User: The target is an exonuclease domain-containing protein.

Target sequence: MSRQIIVVDTETGGLGPNAPVLEIAAVNVETGEEFRVVPFVTAAQLSSCEPEALAINRFYERRVFADMLEDAEGNKNAFDWLRSMLDGNVFAGSNPAFDAPLIAKLLNGEPWHHRKLALESYAAGVLGLPLDELPGLNKVCEILGVENEDPHSALGDARATAECFRILRGMAEQNRAR

Starting minibinder: MSKIQKLLVLQFYVTQNVRKAFKAVLDEMKKSGSSEEDIEAIERLKEKILARLVDPFLEAFKEIVEEEKKNQ

Here is the predicted structure of the unmutated complex.
């Protein structure tokens, strides 16, 4: 069986490599399986969150804290599930260069295939866009008519990204039949 | 720490203390042979309290953000 495409998105407490990961989502493009977790984080990690990051991902407004796992043992179970989704599959996303290192740290490894799938580059190729103007998720959604019903949430963005991949793959298949 | 960072840390500790209190009660109920129905009722109460506990912290967050806008 060919590798499945797993869209992964995170919301974080900042842009740095040590920023806490506050929310993770994954969507299997092939099966539609969804995963979401709000990992348990420590008081020290929370104290390091940048207020600007919390505003962008609407951490308080979306009531994300209510979904946080109770302890680090809960993290282990959730990360085992995420690892199993990714094992041998394609790590995909809007910008996997950002999310993949964070996930690798949490999973203590990279169980996914070494070639990752970036929406920005794939969309530019399928749509014939200039190479120096790679489109972000919002722009791709606008072009394709995809509604993101919960922007800047991990699951909302992962769902939108997965739908964009489905549409673009269909377009690419039609292009090859011409 | 900023006011928002302090609020997050406070929310964490309040939340964890609530979880500890419920764990103590639930552990005792299981040891004393309480019914599955009674245990589930306390679990539901825990989830209700934890979900609603977010509301005053969200209100405090909004107040901090509004105050900071006035000072800019």
């Amino acid at each position: 069986m060919s590798r499945q495409i797993i869209v992964v998105d995170t919301e974080t407490g900042g842009l740095g490599p040590n920023a806490p990961v506050l929310e993770i989502a994954a969507v299997n493009v092939e099966t539609g399986e969804e995963f979401r977790v709000v990992p348990f984080v420590t008081a020290a990690q929370l104290s390091s969150c940048e207020p600007e990051a919390l505003a962008i991902n609407r951490f308080y407004e979306r009531r994300v804290f209510a979904d946080m796992l109770e302890d680090a043992e809960g993290n282990k179970n959730a990360f085992d599930w995420l690892r199993s989704m990714l094992d041998g599959n394609v790590f995909a996303g809007s910008n996997p260069a950002f999310d993949a290192p964070l996930i690798a740290k949490l999973l203590n490894g990279e169980p996914w295939h070494h070639r990752k799938l970036a929406l920005e580059s794939y969309a530019a190729g399928v749509l014939g866009l200039p190479l120096d103007e790679l489109p972000g998720l919002n722009k791709v959604c606008e072009i394709l008519g995809v509604e993101n019903e919960d922007p800047h949430s991990a699951l909302g963005d992962a769902r939108a990204t997965a739908e964009c991949f489905r549409i673009l793959r269909g377009m690419a298949e039609q292009n090859r039949a011409r | 720490m900023s006011k928002i960072q302090k609020l997050l840390v406070l929310q964490f500790y309040v939340t964890q203390n609530v979880r500890k209190a419920f764990k103590a009660v639930l552990d005792e109920m299981k040891k004393s042979g309480s019914s599955e129905e009674d245990i589930e009722a306390i679990e539901r109460l825990k989830e209700k309290i934890l979900a609603r506990l977010v509301d005053p912290f969200l209100e405090a967050f909004k107040e901090i953000v509004e105050e900071e806008k006035k000072n800019q």

Expert: Every structure and binding effect discussed here is computed rather than measured.

User: Binder Gln5 hydrogen-bonds to the backbone of target Ser47 and Cys49, and binder Gln11 to target Tyr60. Does changing Gln5 to Met and Gln11 to Gly give better affinity?

Expert: No, predicted affinity is far poorer, with no reliable binding pose. Both polar side chains are gone and glycine may loosen the first helix, but the effects cannot be separated.

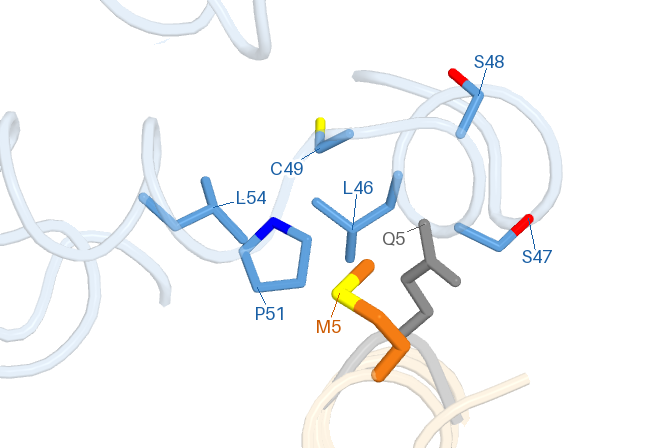
Gln5 to Met, with the old side chain gray, the new one orange, and target residues including Ser47 and Cys49 blue. In every panel, a dashed line is a polar contact in that particular model; only those that persist from model to model count as bonds in the text.

User: Binder Ala51 makes a backbone hydrogen bond with target Arg63. How would you describe the impact of Ala51 to Glu?

Expert: Negligible, by prediction. Glutamate keeps that bond and adds a salt bridge to the same arginine, perhaps offset by the cost of shedding water. Alanine stays.

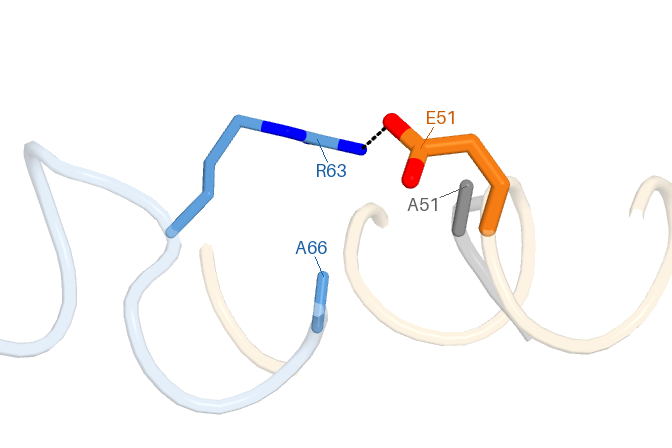
Ala51 to Glu beside target Arg63 and Ala66.

User: Binder Asn17 has no steady target contact, while Phe61 rests against target Tyr60. Is Asn17 to Ser with Phe61 to Tyr favourable?

Expert: Yes, it is predicted to be favourable, and both replacements carry forward. Serine makes no lasting contact, and tyrosine still meets target Tyr60. Its hydroxyl may suit a partly exposed site, though neither replacement is tested alone.

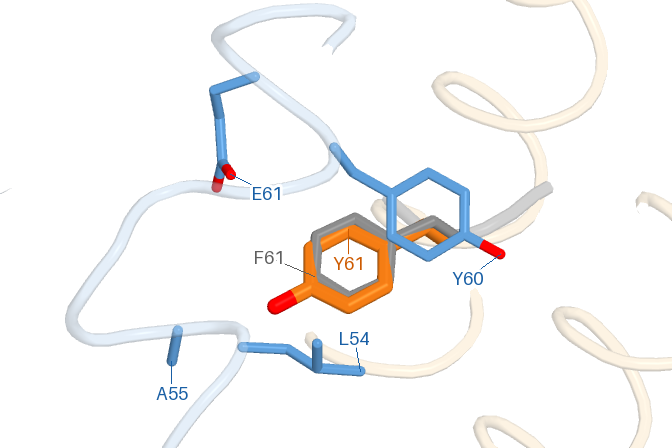
Phe61 to Tyr near target Tyr60 and Glu61.

User: Binder Lys70 lies away from the interface. Assess whether Lys70 to Arg damages binding.

Expert: It doesn't; predicted binding is stable. Arginine keeps the charge and also stays clear of the target, so the replacement is not kept.

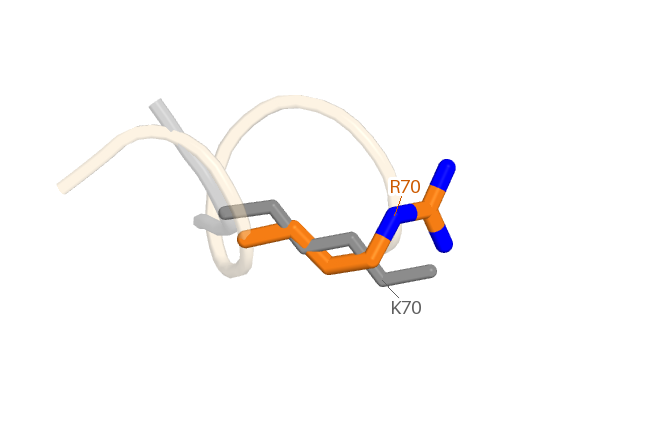
Lys70 to Arg, with no target residue close enough to draw.

User: Binder Ile4 touches target Pro51, and Gln11 meets target Tyr60 and Phe65. Binder Arg19 bonds to the target's Met68 backbone and pairs with its Glu70. Do Ile4 to Trp, Gln11 to Ile and Arg19 to Tyr weaken or strengthen association?

Expert: They greatly weaken it in the model, leaving no dependable pose. Lost polar bonds and tryptophan's bulk are plausible causes.

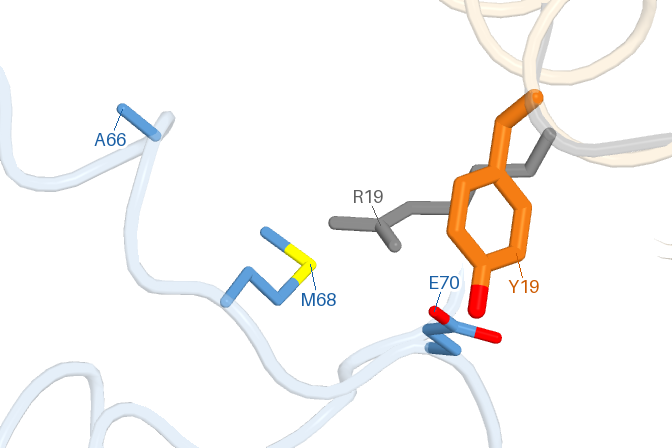
Arg19 to Tyr, laid onto the earlier pose near target Met68 and Glu70.

User: Binder Arg19 and Asp55 form salt bridges with target Glu70 and Arg63 respectively, and binder Leu58 leans on target Tyr60. Do Arg19 to Phe, Asp55 to Ser and Leu58 to Phe give better affinity than the best design so far?

Expert: No, computed affinity is far poorer, and the mutant cannot be placed with confidence. Removing charged partners from both helices may be responsible.

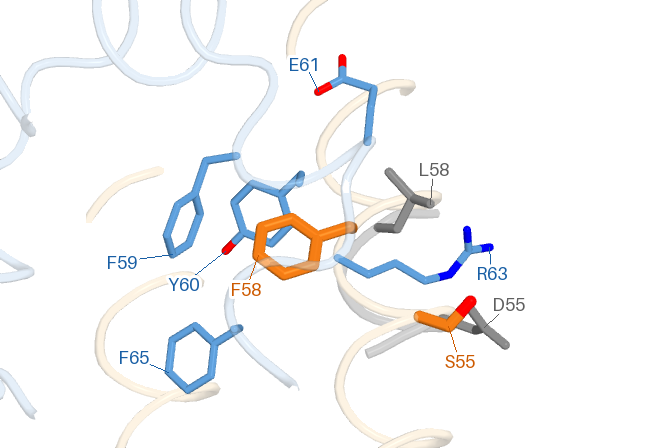
Leu58 to Phe and Asp55 to Ser, overlaid on the earlier pose beside target Tyr60 and Arg63.

User: Binder Gln11 bonds to target Tyr60, Phe12 nestles against target Phe40, Ala43 and Leu46, and binder Tyr13 touches that same alanine. What is the impact of Gln11 to Asn, Phe12 to Pro and Tyr13 to Val?

Expert: Strongly negative, the prediction suggests, and no convincing pose emerges. Proline removes a large hydrophobic side chain and probably distorts the helix, although the other replacements may contribute.

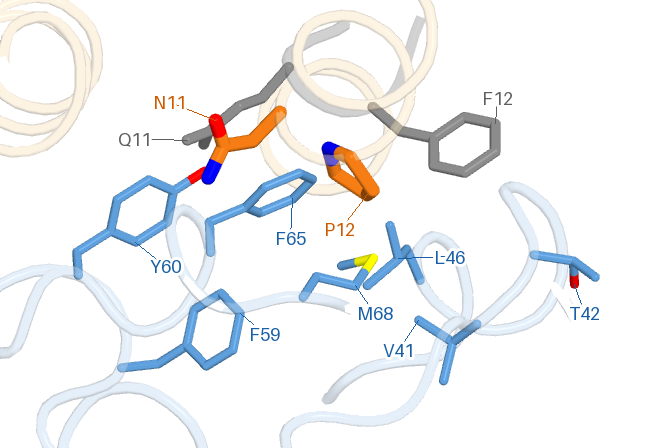
Phe12 to Pro and Gln11 to Asn, placed on the earlier pose near target Leu46, Tyr60 and Phe65.

User: In the best design so far, binder Ala51 has no persistent contact. Is Ala51 to Ile favourable?

Expert: It is predicted to be neutral. A backbone hydrogen bond with target Arg63 appears, but that needs no particular side chain. The position seems tolerant, and alanine remains.

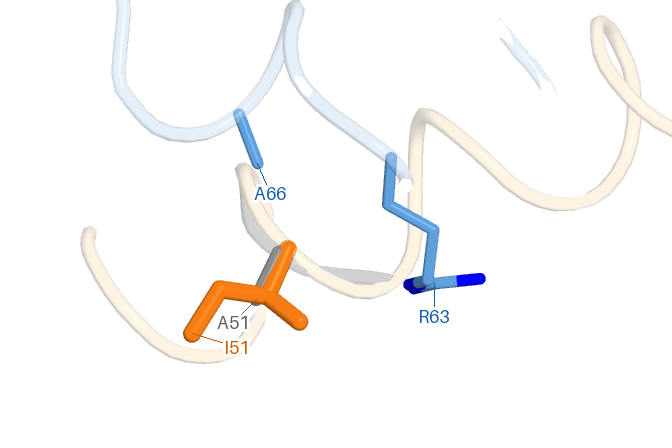
Ala51 to Ile beside target Arg63 and Ala66.

User: Binder Met1 and Val9 touch target Ser47, while binder Leu8 sits among target Leu46, Cys49, Leu54, Phe59, Tyr60 and Phe65. Assess whether Met1 to Glu, Leu8 to Tyr and Val9 to His damage binding.

Expert: They do; predicted binding suffers severely, with no trustworthy pose. Tyrosine may be too large and polar for leucine's hydrophobic pocket, though its effect is not isolated.

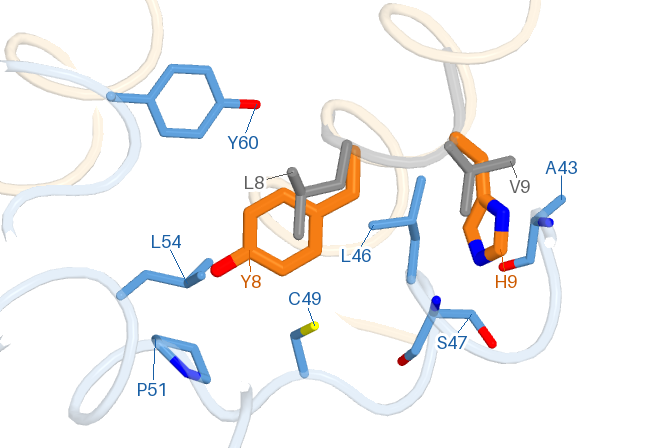
Leu8 to Tyr and Val9 to His, superimposed on the earlier pose near target Leu46, Ser47 and Leu54.

User: Binder Pro56, in the second helix, has no steady target contact. Does Pro56 to Lys weaken or strengthen association?

Expert: It strengthens modelled association and is kept. Lysine makes no lasting contact either, and binder Leu8 loses touch with target Leu54 and Phe59, so contacts don't explain the gain. Removing proline may stabilise the helix by restoring a backbone hydrogen bond donor.

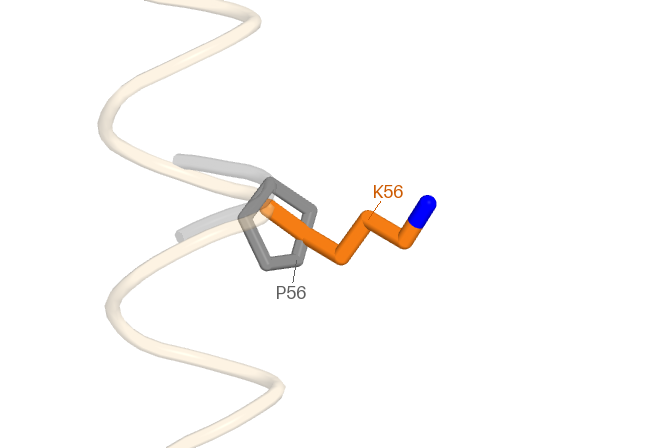
Pro56 to Lys, with no target residue near enough to show.

User: Binder Leu7 and Leu58 press against target Tyr60, which binder Phe57 only grazes. Do Leu7 to Met, Phe57 to Met and Leu58 to Ser improve affinity?

Expert: No, expected affinity is far poorer. The methionines keep similar contacts, while serine hydrogen-bonds to the backbone of target Tyr60. That bond may be poor compensation for leucine's hydrophobic packing.

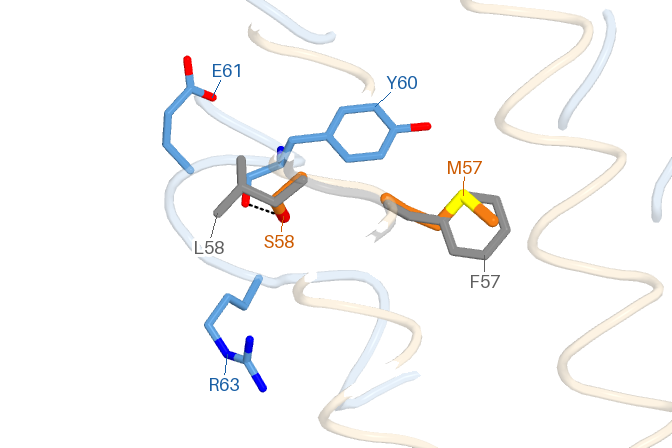
Leu58 to Ser and Phe57 to Met near target Tyr60, Glu61 and Arg63.

User: Binder Leu8 occupies the hydrophobic pocket, Arg19 touches target Glu70, and Tyr61 meets target Tyr60. How would you describe Leu8 to Pro, Arg19 to Lys and Tyr61 to His?

Expert: Most likely very negative, with no reliable pose predicted. Proline could both disrupt the first helix and underfill the pocket, so this says little about lysine or histidine.

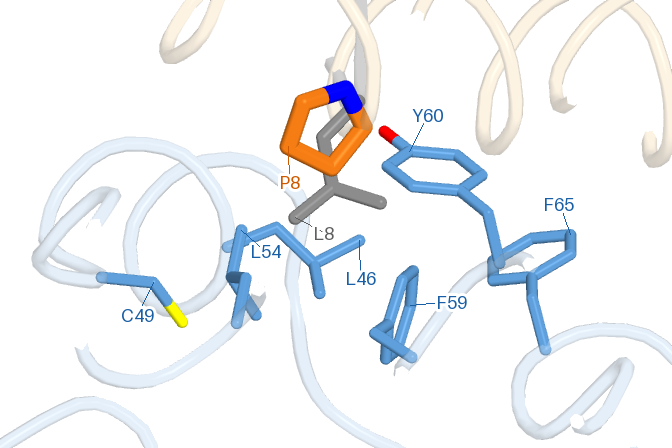
Leu8 to Pro among target Leu46, Leu54, Tyr60 and Phe65.

User: Binder Lys20 has no regular target partner, and Tyr61 lies against target Tyr60. Is Lys20 to Glu with Tyr61 to Phe favourable?

Expert: No, it is computed to be unfavourable, although phenylalanine touches target Tyr60 and Glu61 and the first helix gains contacts. This fits a preference for tyrosine, but the charge reversal could also matter.

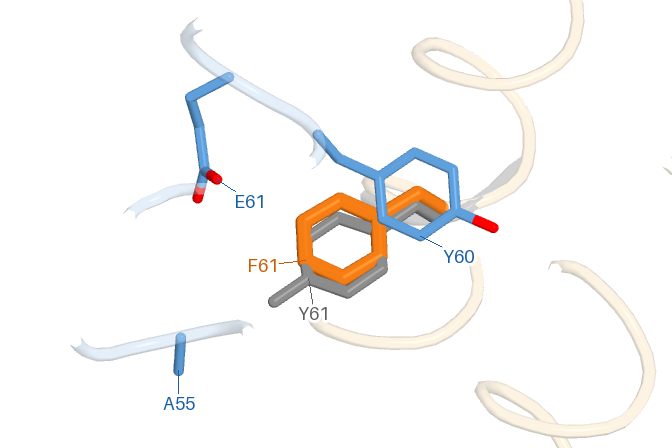
Tyr61 to Phe beside target Ala55, Tyr60 and Glu61.

User: Binder Thr15 touches target Phe65, while binder Glu47 and Leu50 currently lack steady contacts. Assess whether Thr15 to Val, Glu47 to Arg and Leu50 to Val damage binding.

Expert: They don't; predicted binding improves, and all three carry forward. Binder Val15 meets target Phe65, Val50 brushes target Ala66, and Arg47 finds no stable partner. Binder Leu8 trades target Phe65 for Leu54, and binder Gln11 loses its hydrogen bond to target Tyr60, suggesting that bond is dispensable.

Valine may suit the aromatic ring better than polar threonine. Arginine may also ease repulsion, since binder Glu47 lies near target Glu70 in the starting design. No single replacement can take the credit.

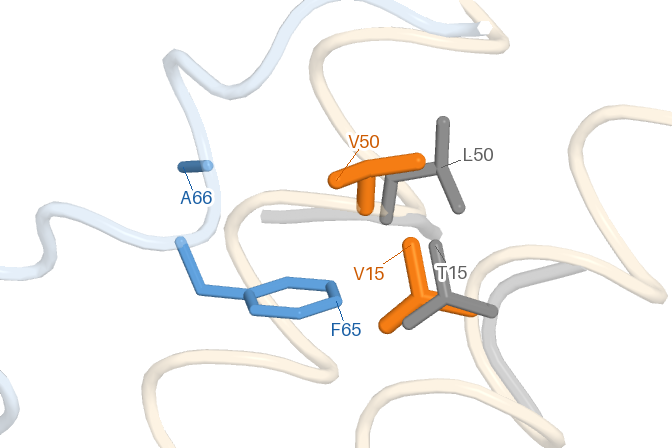
Thr15 to Val and Leu50 to Val near target Phe65 and Ala66.

User: Binder Tyr61 still rests on target Tyr60. Does Tyr61 to Val weaken or strengthen association?

Expert: It sharply weakens predicted association. Valine still reaches target Tyr60, but binder Leu7 loses that contact and binder Leu8 parts from target Leu54. The large ring probably supports neighbouring packing in a way valine cannot.

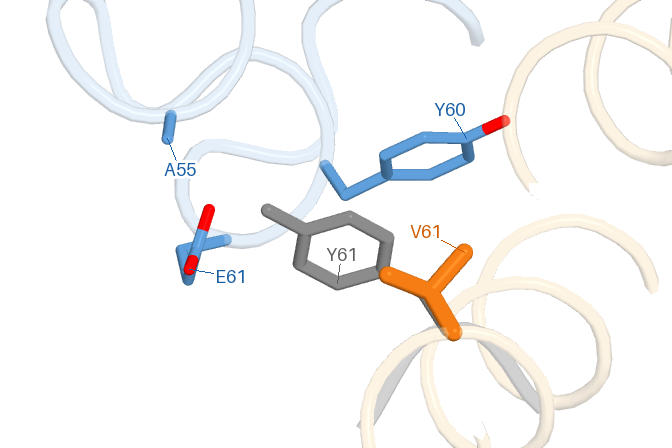
Tyr61 to Val beside target Ala55, Tyr60 and Glu61.

User: Binder Leu7 touches target Tyr60, Leu8 fills the pocket, and Arg19 bonds to target Ala66, Met68 and Glu70. Do Leu7 to Glu, Leu8 to Val and Arg19 to Pro give better affinity?

Expert: No, modelled affinity is far poorer, and the pose is uncertain. A charge at a hydrophobic contact, a shorter pocket residue and a helix-breaking proline could each contribute.

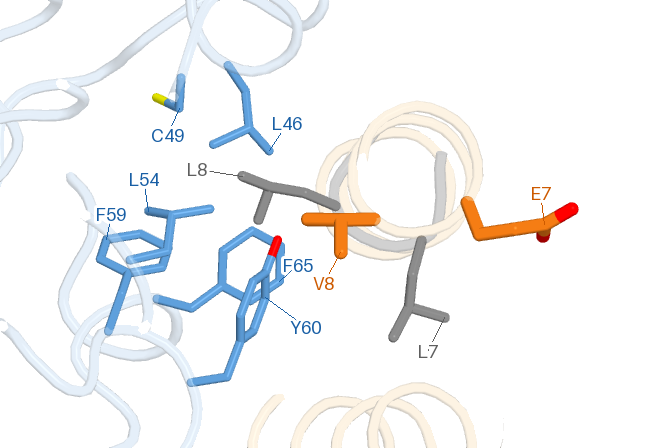
Leu8 to Val and Leu7 to Glu near target Leu46, Leu54 and Tyr60.

User: Binder Leu10 and Asp38 make no consistent target contacts. What is the impact of Leu10 to Phe and Asp38 to Ser?

Expert: Negligible in the prediction, probably because neither new side chain engages the target. Neither is kept.

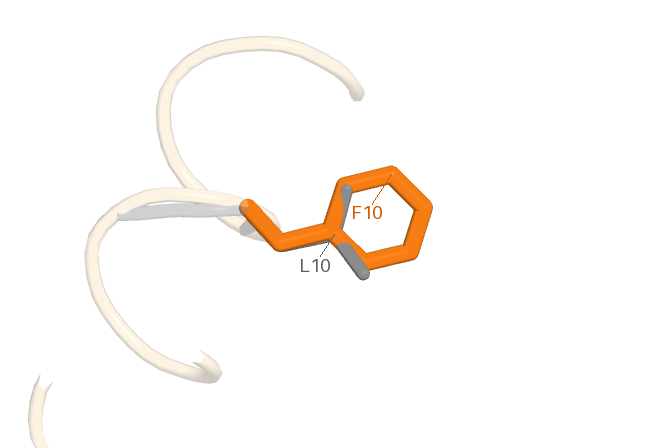
Leu10 to Phe, with no target residue close enough to appear.

User: Which design is best overall, and what does this target want from a binder?

Expert: The best combines Thr15 to Val, Asn17 to Ser, Glu47 to Arg, Leu50 to Val, Pro56 to Lys and Phe61 to Tyr. It is predicted to bind far better than the start, with a confidently modelled interface.

Final sequence: MSKIQKLLVLQFYVVQSVRKAFKAVLDEMKKSGSSEEDIEAIERLKRKIVARLVDKFLEAYKEIVEEEKKNQ

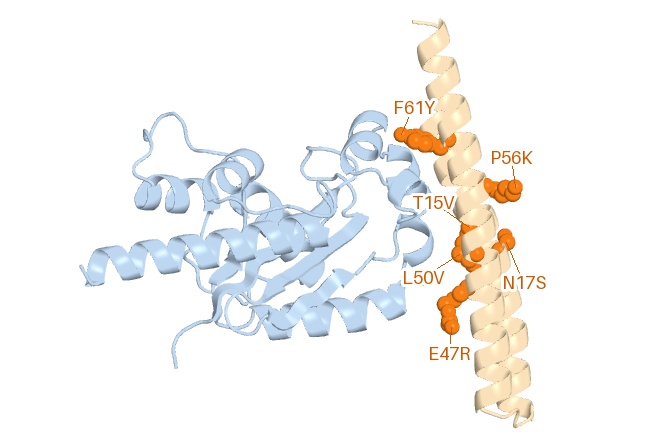
The final complex, with the target pale blue, the binder pale orange, and side chains that differ from the start as orange spheres.

The predictions favour a hydrophobic centre. Binder Leu8 fills the pocket around target Leu46, Leu54 and Phe59, while binder Phe12 covers target Phe40, Leu46 and Met68, and binder Val15 meets target Phe65. Binder Leu7, Leu58 and Tyr61 surround target Tyr60, with the clearest evidence for a large aromatic side chain at position 61.

Around that centre, the favoured design retains polar partners. Binder Gln5 and Gln16 hydrogen-bond to the target backbone, binder Arg19 and Lys46 pair with target Glu70, and binder Asp55 pairs with target Arg63. Their individual contributions are untested.

The predictions also favour keeping proline out of the helices, even away from the interface. They argue against shrinking binder Tyr61 and, less directly because those mutants combine replacements, against resizing Leu8, making Leu58 polar or replacing Arg19. An extra contact alone, such as a salt bridge from binder position 51, need not improve predicted binding.